# Fitting a minibinder to a Planctomycetia HD domain protein

A tryptophan sits on a loop of our target, an HD domain-containing protein from Planctomycetia, offering a broad ring for a binder to lean against. The same site includes acidic side chains, short stretches of strand and a helix bearing a phenylalanine and a tyrosine.

The target sequence is: MYLTPDGLRTAVPAGPADVPLSQGDILDDCQLVFWADETSEIAEQDKPHSTLARVIILTQACDLANEKTSRAVVAVVHDAGELVRTGRVKEKFIRDNVRRGQVYGWYFLPAHDSCPSFPESLVDLRDLHTIPLALLRGLKARGKHVCRLVTPYREHLAQHFSTTYSRIGLPEPYGTLD

The starting design is a 74-residue helical minibinder that meets the target with its second and third helices: MSVEEKLLASLREFERTGDERSYRRQMRQLEREFREEIKRLAQEGNFSAVYALVRVMVDVRREFHRLRARRRRQ

Backbone model:
Amino acid sequence: MYLTPDGLRTAVPAGPADVPLSQGDILDDCQLVFWADETSEIAEQDKPHSTLARVIILTQACDLANEKTSRAVVAVVHDAGELVRTGRVKEKFIRDNVRRGQVYGWYFLPAHDSCPSFPESLVDLRDLHTIPLALLRGLKARGKHVCRLVTPYREHLAQHFSTTYSRIGLPEPYGTLD
Amino acid sequence: MSVEEKLLASLREFERTGDERSYRRQMRQLEREFREEIKRLAQEGNFSAVYALVRVMVDVRREFHRLRARRRRQ
């Protein structure tokens, strides 16, 4: 259910293919290749993992004067209902704490019922990846962009992200890598 | 040395030595500096620098796990 109290939209459809990627762009089917962290069993730590995920771009990687590599920081975006159904997060915790911005590491995105629609979602600010910008551009070119988070929610996300990392430091992902 | 440079230096030392215990100890020692630098940058409104520092941390952590896995296979 859409929960924006005053009907404000948190996102707009992604623009035409020739509009540059920016902070707040949400893309589907991003291939993540990563290694388990130290909280995983040692056998899992010794091998790569790969999955497809919905991601949100946190940085404006293209604005950096680093011509040798161009990588963006992304966070995984989860369907909130799926997290509840699988027991990873309780519905009451989302309703009472995460939606109010009181939980470091999670950022709530209300459901969006226009084109394209997407469900209530949680941005997992502890599940970060660096992705080549060329890969993200390829996703947009193939029609995998979902939407773009708008002002002021984009700024709220940046503030919540910074608070999260100033409080918890060098976090490990939640147990999403089991 | 900046927090960014210390993160990279710790990774390079692990690449040379394979000393996982030393690397993890250095990361724990860096935790306060990392948190304080994020806070300072955010208070200045410099979110581009916040994301850049976090990018380095993510890249360093990923590369550490990759290098460790390769060493254990040898």

Each step makes one mutation in the best design so far. All structures and outcomes are computed rather than measured, so every verdict on binding is a prediction drawn from a modeled interface.

## Step 1: Serine in place of Arg61

Serine in place of Arg61, on the binder's third helix, is predicted to be helpful. The arginine forms a hydrogen bond to the backbone of target Pro171 and a salt bridge with Glu172, whereas serine only grazes Glu172 and Tyr174.

Elsewhere, binder Met57 settles against target Pro171, and binder Tyr51 and Arg62 gain hydrogen bonds to target Gln23 and the Val33 backbone, respectively. Some contacts with target Arg71 disappear. A small side chain may let its neighbors fit better, outweighing the lost bonds. Ser61 is carried forward.

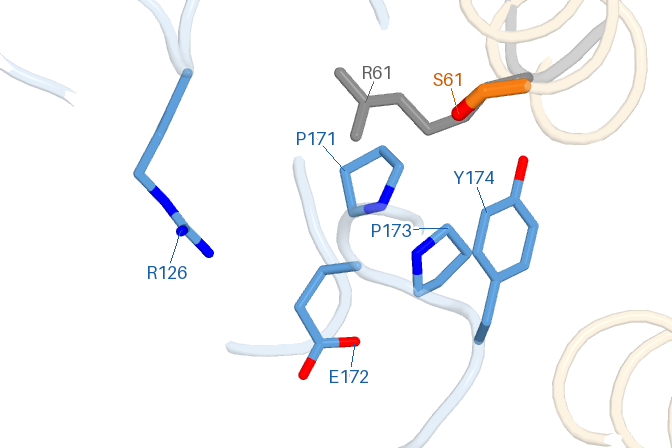
Serine (orange) in place of binder Arg61 (gray), with target residues including Pro171, Glu172 and Tyr174 in blue. These views use one predicted model apiece and draw its polar contacts as dashes; a bond that most other predictions lack is treated as absent in the text.

## Step 2: Histidine in place of Val54

Histidine in place of Val54 is expected to hurt badly. This third-helix valine rests against target Phe161, and with histidine the binder has no reliable modeled placement. A larger, more polar ring probably fits poorly against this hydrophobic surface. Valine stays.

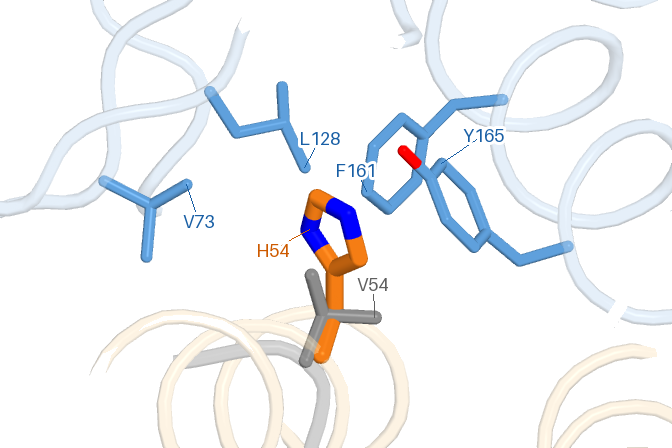
Histidine in place of binder Val54, overlaid on the earlier pose near target Val73, Leu128, Phe161 and Tyr165.

## Step 3: Lysine in place of Arg55

Lysine in place of Arg55, the next residue along the binder, is predicted to be very harmful. Arginine lies against target Val73. Lysine instead meets Leu128, His129 and Thr130, hydrogen bonding to the last, and the whole binder shifts.

New contacts form, but the salt bridge from binder Arg24 to target Glu38 is among those lost. Since both side chains are positive, arginine's reach or flat tip seems to matter beyond its charge. Arg55 is kept.

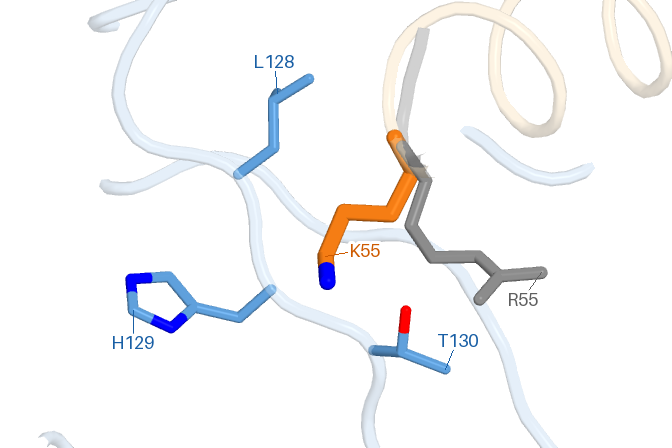
Lysine in place of binder Arg55 beside target Leu128, His129 and Thr130, with the old binder overlaid on the new pose.

## Step 4: Tyrosine in place of Phe34

On the binder's second helix, tyrosine in place of Phe34 is expected to hurt. Phenylalanine nestles against the target loop at Gly169 and Leu170, while tyrosine holds no lasting contact. The three contacts gained in step 1 also vanish. The added hydroxyl may be hard to accommodate in a close, nonpolar fit, and the design keeps phenylalanine.

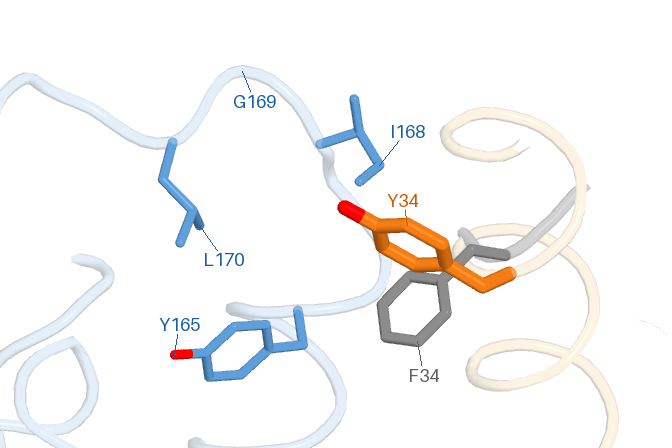
Tyrosine in place of binder Phe34, with target Tyr165, Ile168, Gly169 and Leu170.

## Step 5: Asparagine in place of Ser61

Asparagine in place of the binder's Ser61 is predicted to be harmful. It makes firmer contact than serine, pressing on target Pro171, but binder Arg62 loses its bond to the target Val33 backbone and binder His65 leaves target Trp35. This fits the idea that extra bulk here costs the neighbors their contacts. Serine remains.

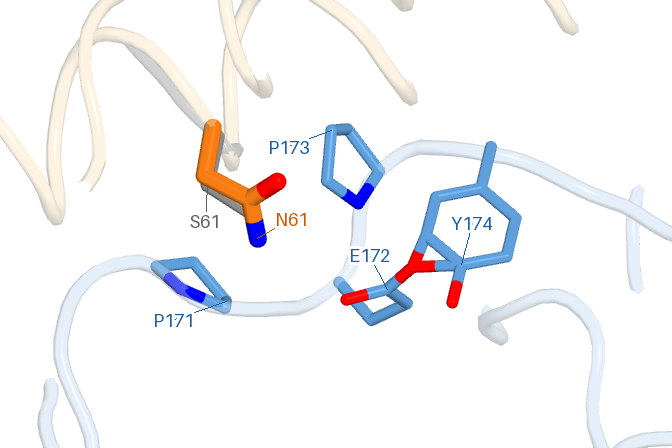
Asparagine in place of binder Ser61, beside target Pro171, Glu172, Pro173 and Tyr174.

## Step 6: Tryptophan in place of Glu31

Tryptophan in place of Glu31, on the second helix, is expected to hurt. Glutamate touches both Gly169 and Leu170 of the target, but tryptophan keeps only Gly169. Nearby, binder Phe34 and Arg35 lose contact with target Gly169 and Arg167, respectively. The large ring probably crowds the meeting of helix and loop, and the mutation is dropped.

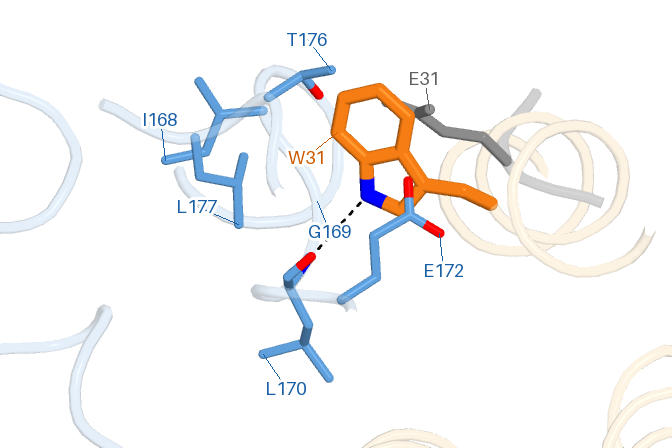
Tryptophan in place of binder Glu31, with target residues including Ile168, Gly169 and Leu170.

## Step 7: Glycine in place of Tyr51

Glycine in place of Tyr51, on the third helix, is predicted to be very harmful. Tyrosine hydrogen bonds to target Gln23 and lies against Leu58, Gln60, Ala158 and Phe161. With glycine, no dependable bound arrangement emerges.

Lost contacts need not be the cause. Glycine also makes the backbone more flexible, which may unsettle the helix in the middle of the interface. The best design so far is unchanged.

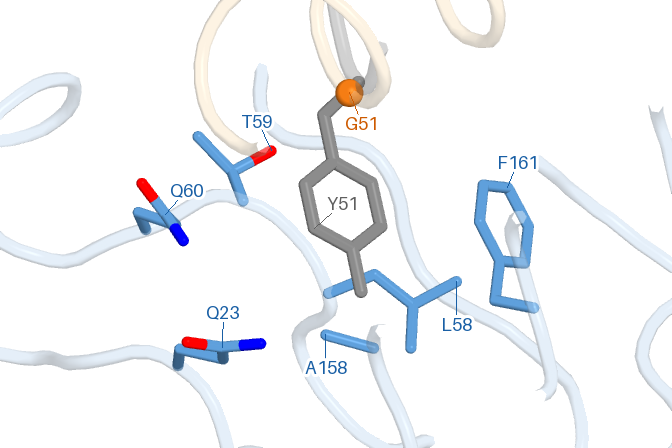
Glycine in place of binder Tyr51, overlaid on the earlier pose near target Gln23, Leu58, Gln60 and Phe161.

## Step 8: Asparagine in place of Glu31

Asparagine in place of the binder's Glu31 is expected to help. Where glutamate simply rests on target Gly169 and Leu170, asparagine forms a hydrogen bond to the Leu170 backbone. Leu7, on the binder's first helix, now reaches Leu170 too, although binder Tyr51 loses its bond to target Gln23.

A short, neutral amide can both donate and accept hydrogen bonds, which likely suits this loop's backbone better than a charged group or a bulky ring. Asn31 joins Ser61 in the best design so far.

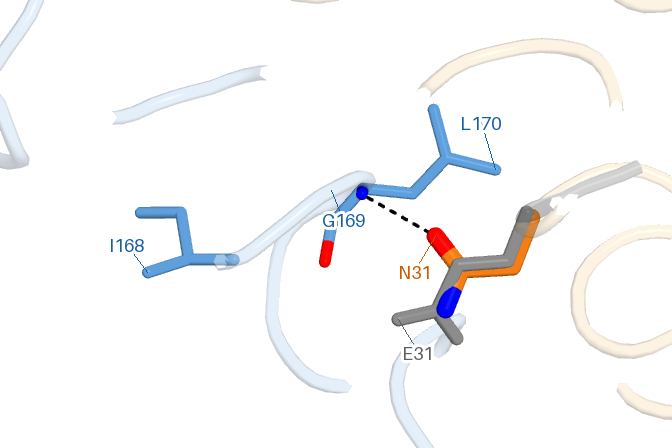
Asparagine in place of binder Glu31, next to target Ile168, Gly169 and Leu170.

## Step 9: Alanine in place of Arg72

Near the end of the third helix, alanine in place of Arg72 is predicted to be harmful. Arginine touches target Ile42, hydrogen bonds to Gln45 and forms a salt bridge with Asp46. Alanine maintains none of these, and binder His65 and Arg68 lose contacts as well. The arginine appears to pin down this end of the helix, and it stays.

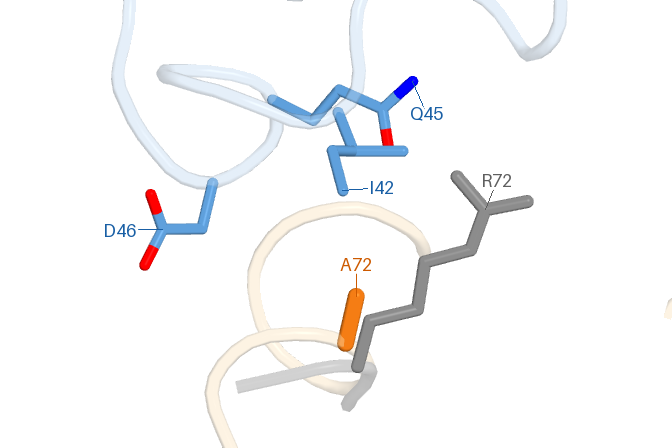
Alanine in place of binder Arg72, with target Ile42, Gln45 and Asp46.

## Step 10: Lysine in place of Arg72

Lysine in place of the same Arg72 is also expected to hurt. It preserves the charge but only brushes target Glu38 and Asp46, and binder His65 and Arg68 lose the same contacts as with alanine. Arginine's forked tip can engage target Gln45 and Asp46 together, which lysine's single amine apparently cannot. Arg72 is retained.

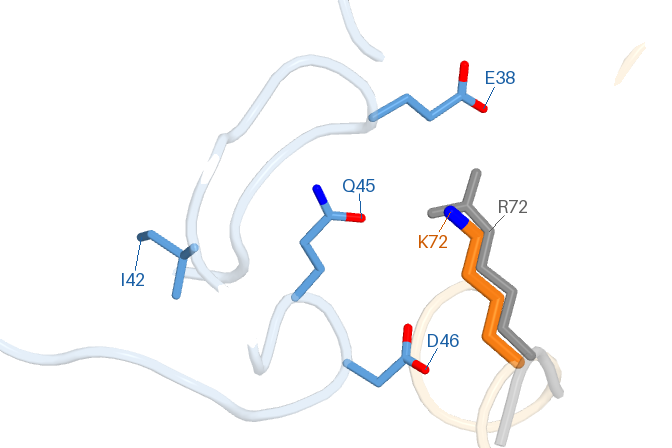
Lysine in place of binder Arg72, with target Glu38, Ile42, Gln45 and Asp46.

## Step 11: Leucine in place of Arg66

Leucine in place of Arg66, on the third helix, is predicted to be harmful. Both side chains lean on Trp35, the target's loop tryptophan. Farther along, however, binder Arg68 and Arg73 lose their respective hydrogen bonds to target Gln45 and the Asp46 backbone. A shorter, branched side chain may meet the ring in a way that displaces the helix end. Leucine is not adopted.

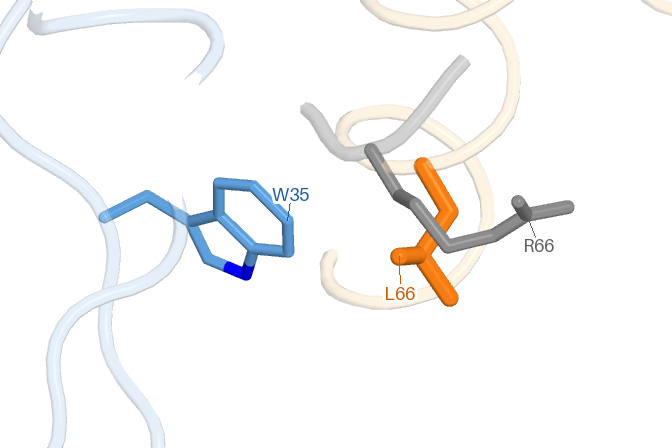
Leucine in place of binder Arg66, beside target Trp35.

## Step 12: Methionine in place of Arg66

Methionine in place of Arg66 is predicted to be harmless, with no clear gain. It too rests on target Trp35. Other contacts are traded: binder Arg24 replaces His65 against target Pro173, and binder Arg28 gains a salt bridge with target Asp178. Taken with leucine, this suggests that a long, flexible chain matters more here than charge. The best design so far keeps arginine.

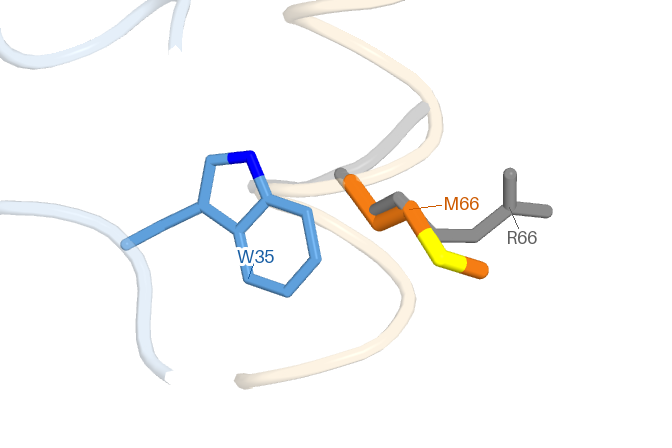
Methionine in place of binder Arg66, beside target Trp35.

## Step 13: Glutamine in place of Arg68

Glutamine in place of Arg68, on the third helix, is expected to hurt. Arginine forms a salt bridge with target Glu38 and a hydrogen bond to Gln45, while the shorter, neutral glutamine finds no stable partner. Binder Arg72 also loses its hold on target Asp46, so the two arginines seem to support each other on this acidic patch. Arg68 stays.

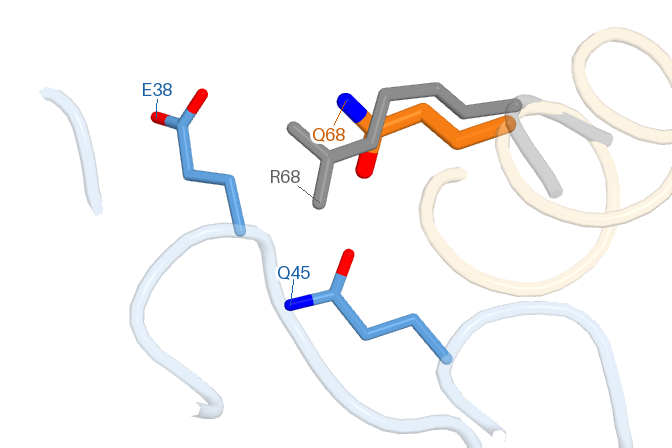
Glutamine in place of binder Arg68, with target Glu38 and Gln45.

## Step 14: Alanine in place of Tyr51

Alanine in place of the binder's Tyr51 is predicted to be helpful. By now the tyrosine lacks its bond to target Gln23, though it still lies against Leu58, Gln60 and Phe161. Alanine only skims Leu58, Thr59, Val73 and Phe161. Meanwhile, binder Phe47 and Ser48 take up contact with target Gln60, and binder Arg24 settles against target Glu38.

Removing the ring may let the neighbors move in, and alanine, unlike glycine, strongly favors a helix. The comparison is imperfect because glycine was tried before Asn31 arrived. Ala51 is carried forward.

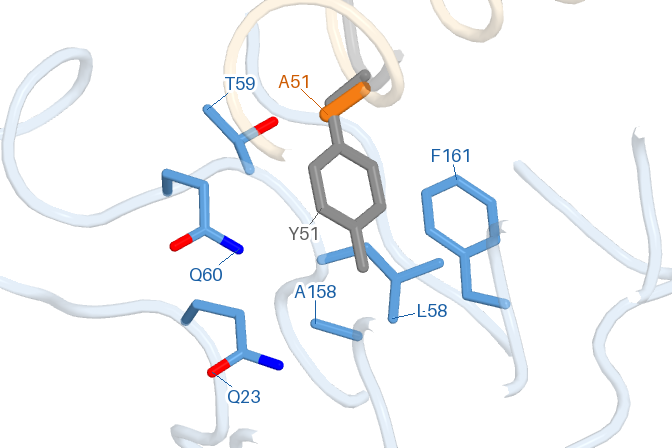
Alanine in place of binder Tyr51, with target residues including Leu58, Thr59, Gln60 and Phe161.

## Step 15: Lysine in place of Ala51

Lysine in place of the binder's Ala51 is expected to hurt severely. Alanine sits lightly by target Leu58, Val73 and Phe161, whereas the lysine variant cannot be placed on the target with any certainty. Burying a long, charged side chain among those hydrophobic residues is probably too costly. Alanine remains.

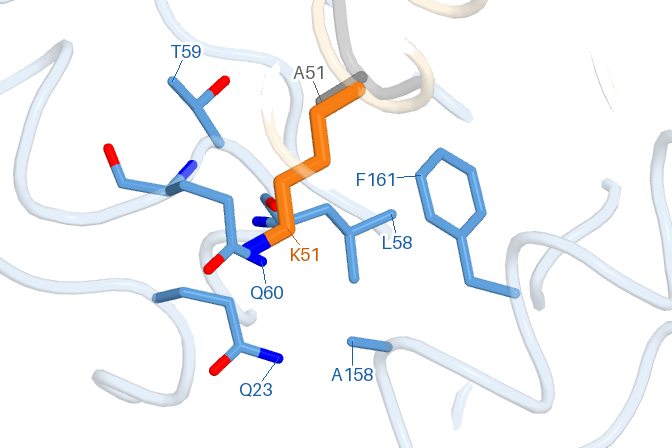
Lysine in place of binder Ala51, overlaid on the earlier pose near target Leu58, Thr59, Gln60 and Phe161.

## What this target wants from a binder

The best design overall comes from step 14. It carries Asn31, Ala51 and Ser61, and its confidently modeled interface is predicted to be far better than the starting one.

Its sequence is: MSVEEKLLASLREFERTGDERSYRRQMRQLNREFREEIKRLAQEGNFSAVAALVRVMVDVSREFHRLRARRRRQ

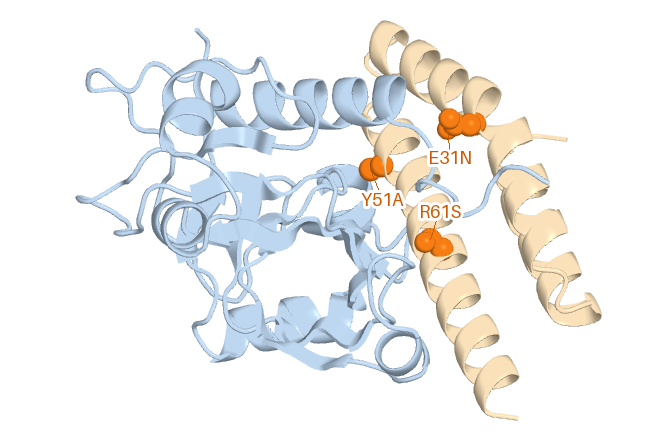
The final complex, with the target in pale blue, the binder in pale orange and the side chains that differ from the start as orange spheres.

The predictions favor a hydrophobic center, with binder Phe34, Ile38, Val50, Val54 and Met57 covering the target surface around Phe161, Tyr165 and Leu170. Alongside it, they favor compact side chains: alanine at binder position 51, serine at 61, and asparagine at 31 to bond with the target's loop backbone. Every retained mutation makes a side chain smaller, and each comes with new contacts elsewhere on the binder.

Arginine is preferred at binder position 55, against the target's strands, and at 68 and 72, facing target Glu38, Gln45 and Asp46. Against target Trp35, binder position 66 does about equally well with arginine or methionine, but worse with leucine.

The changes to avoid most are histidine at binder position 54, glycine or lysine at 51, and lysine at 55. The predictions also argue against added bulk at 31, a hydroxyl on Phe34 and shorter substitutes for the arginines on the acidic patch.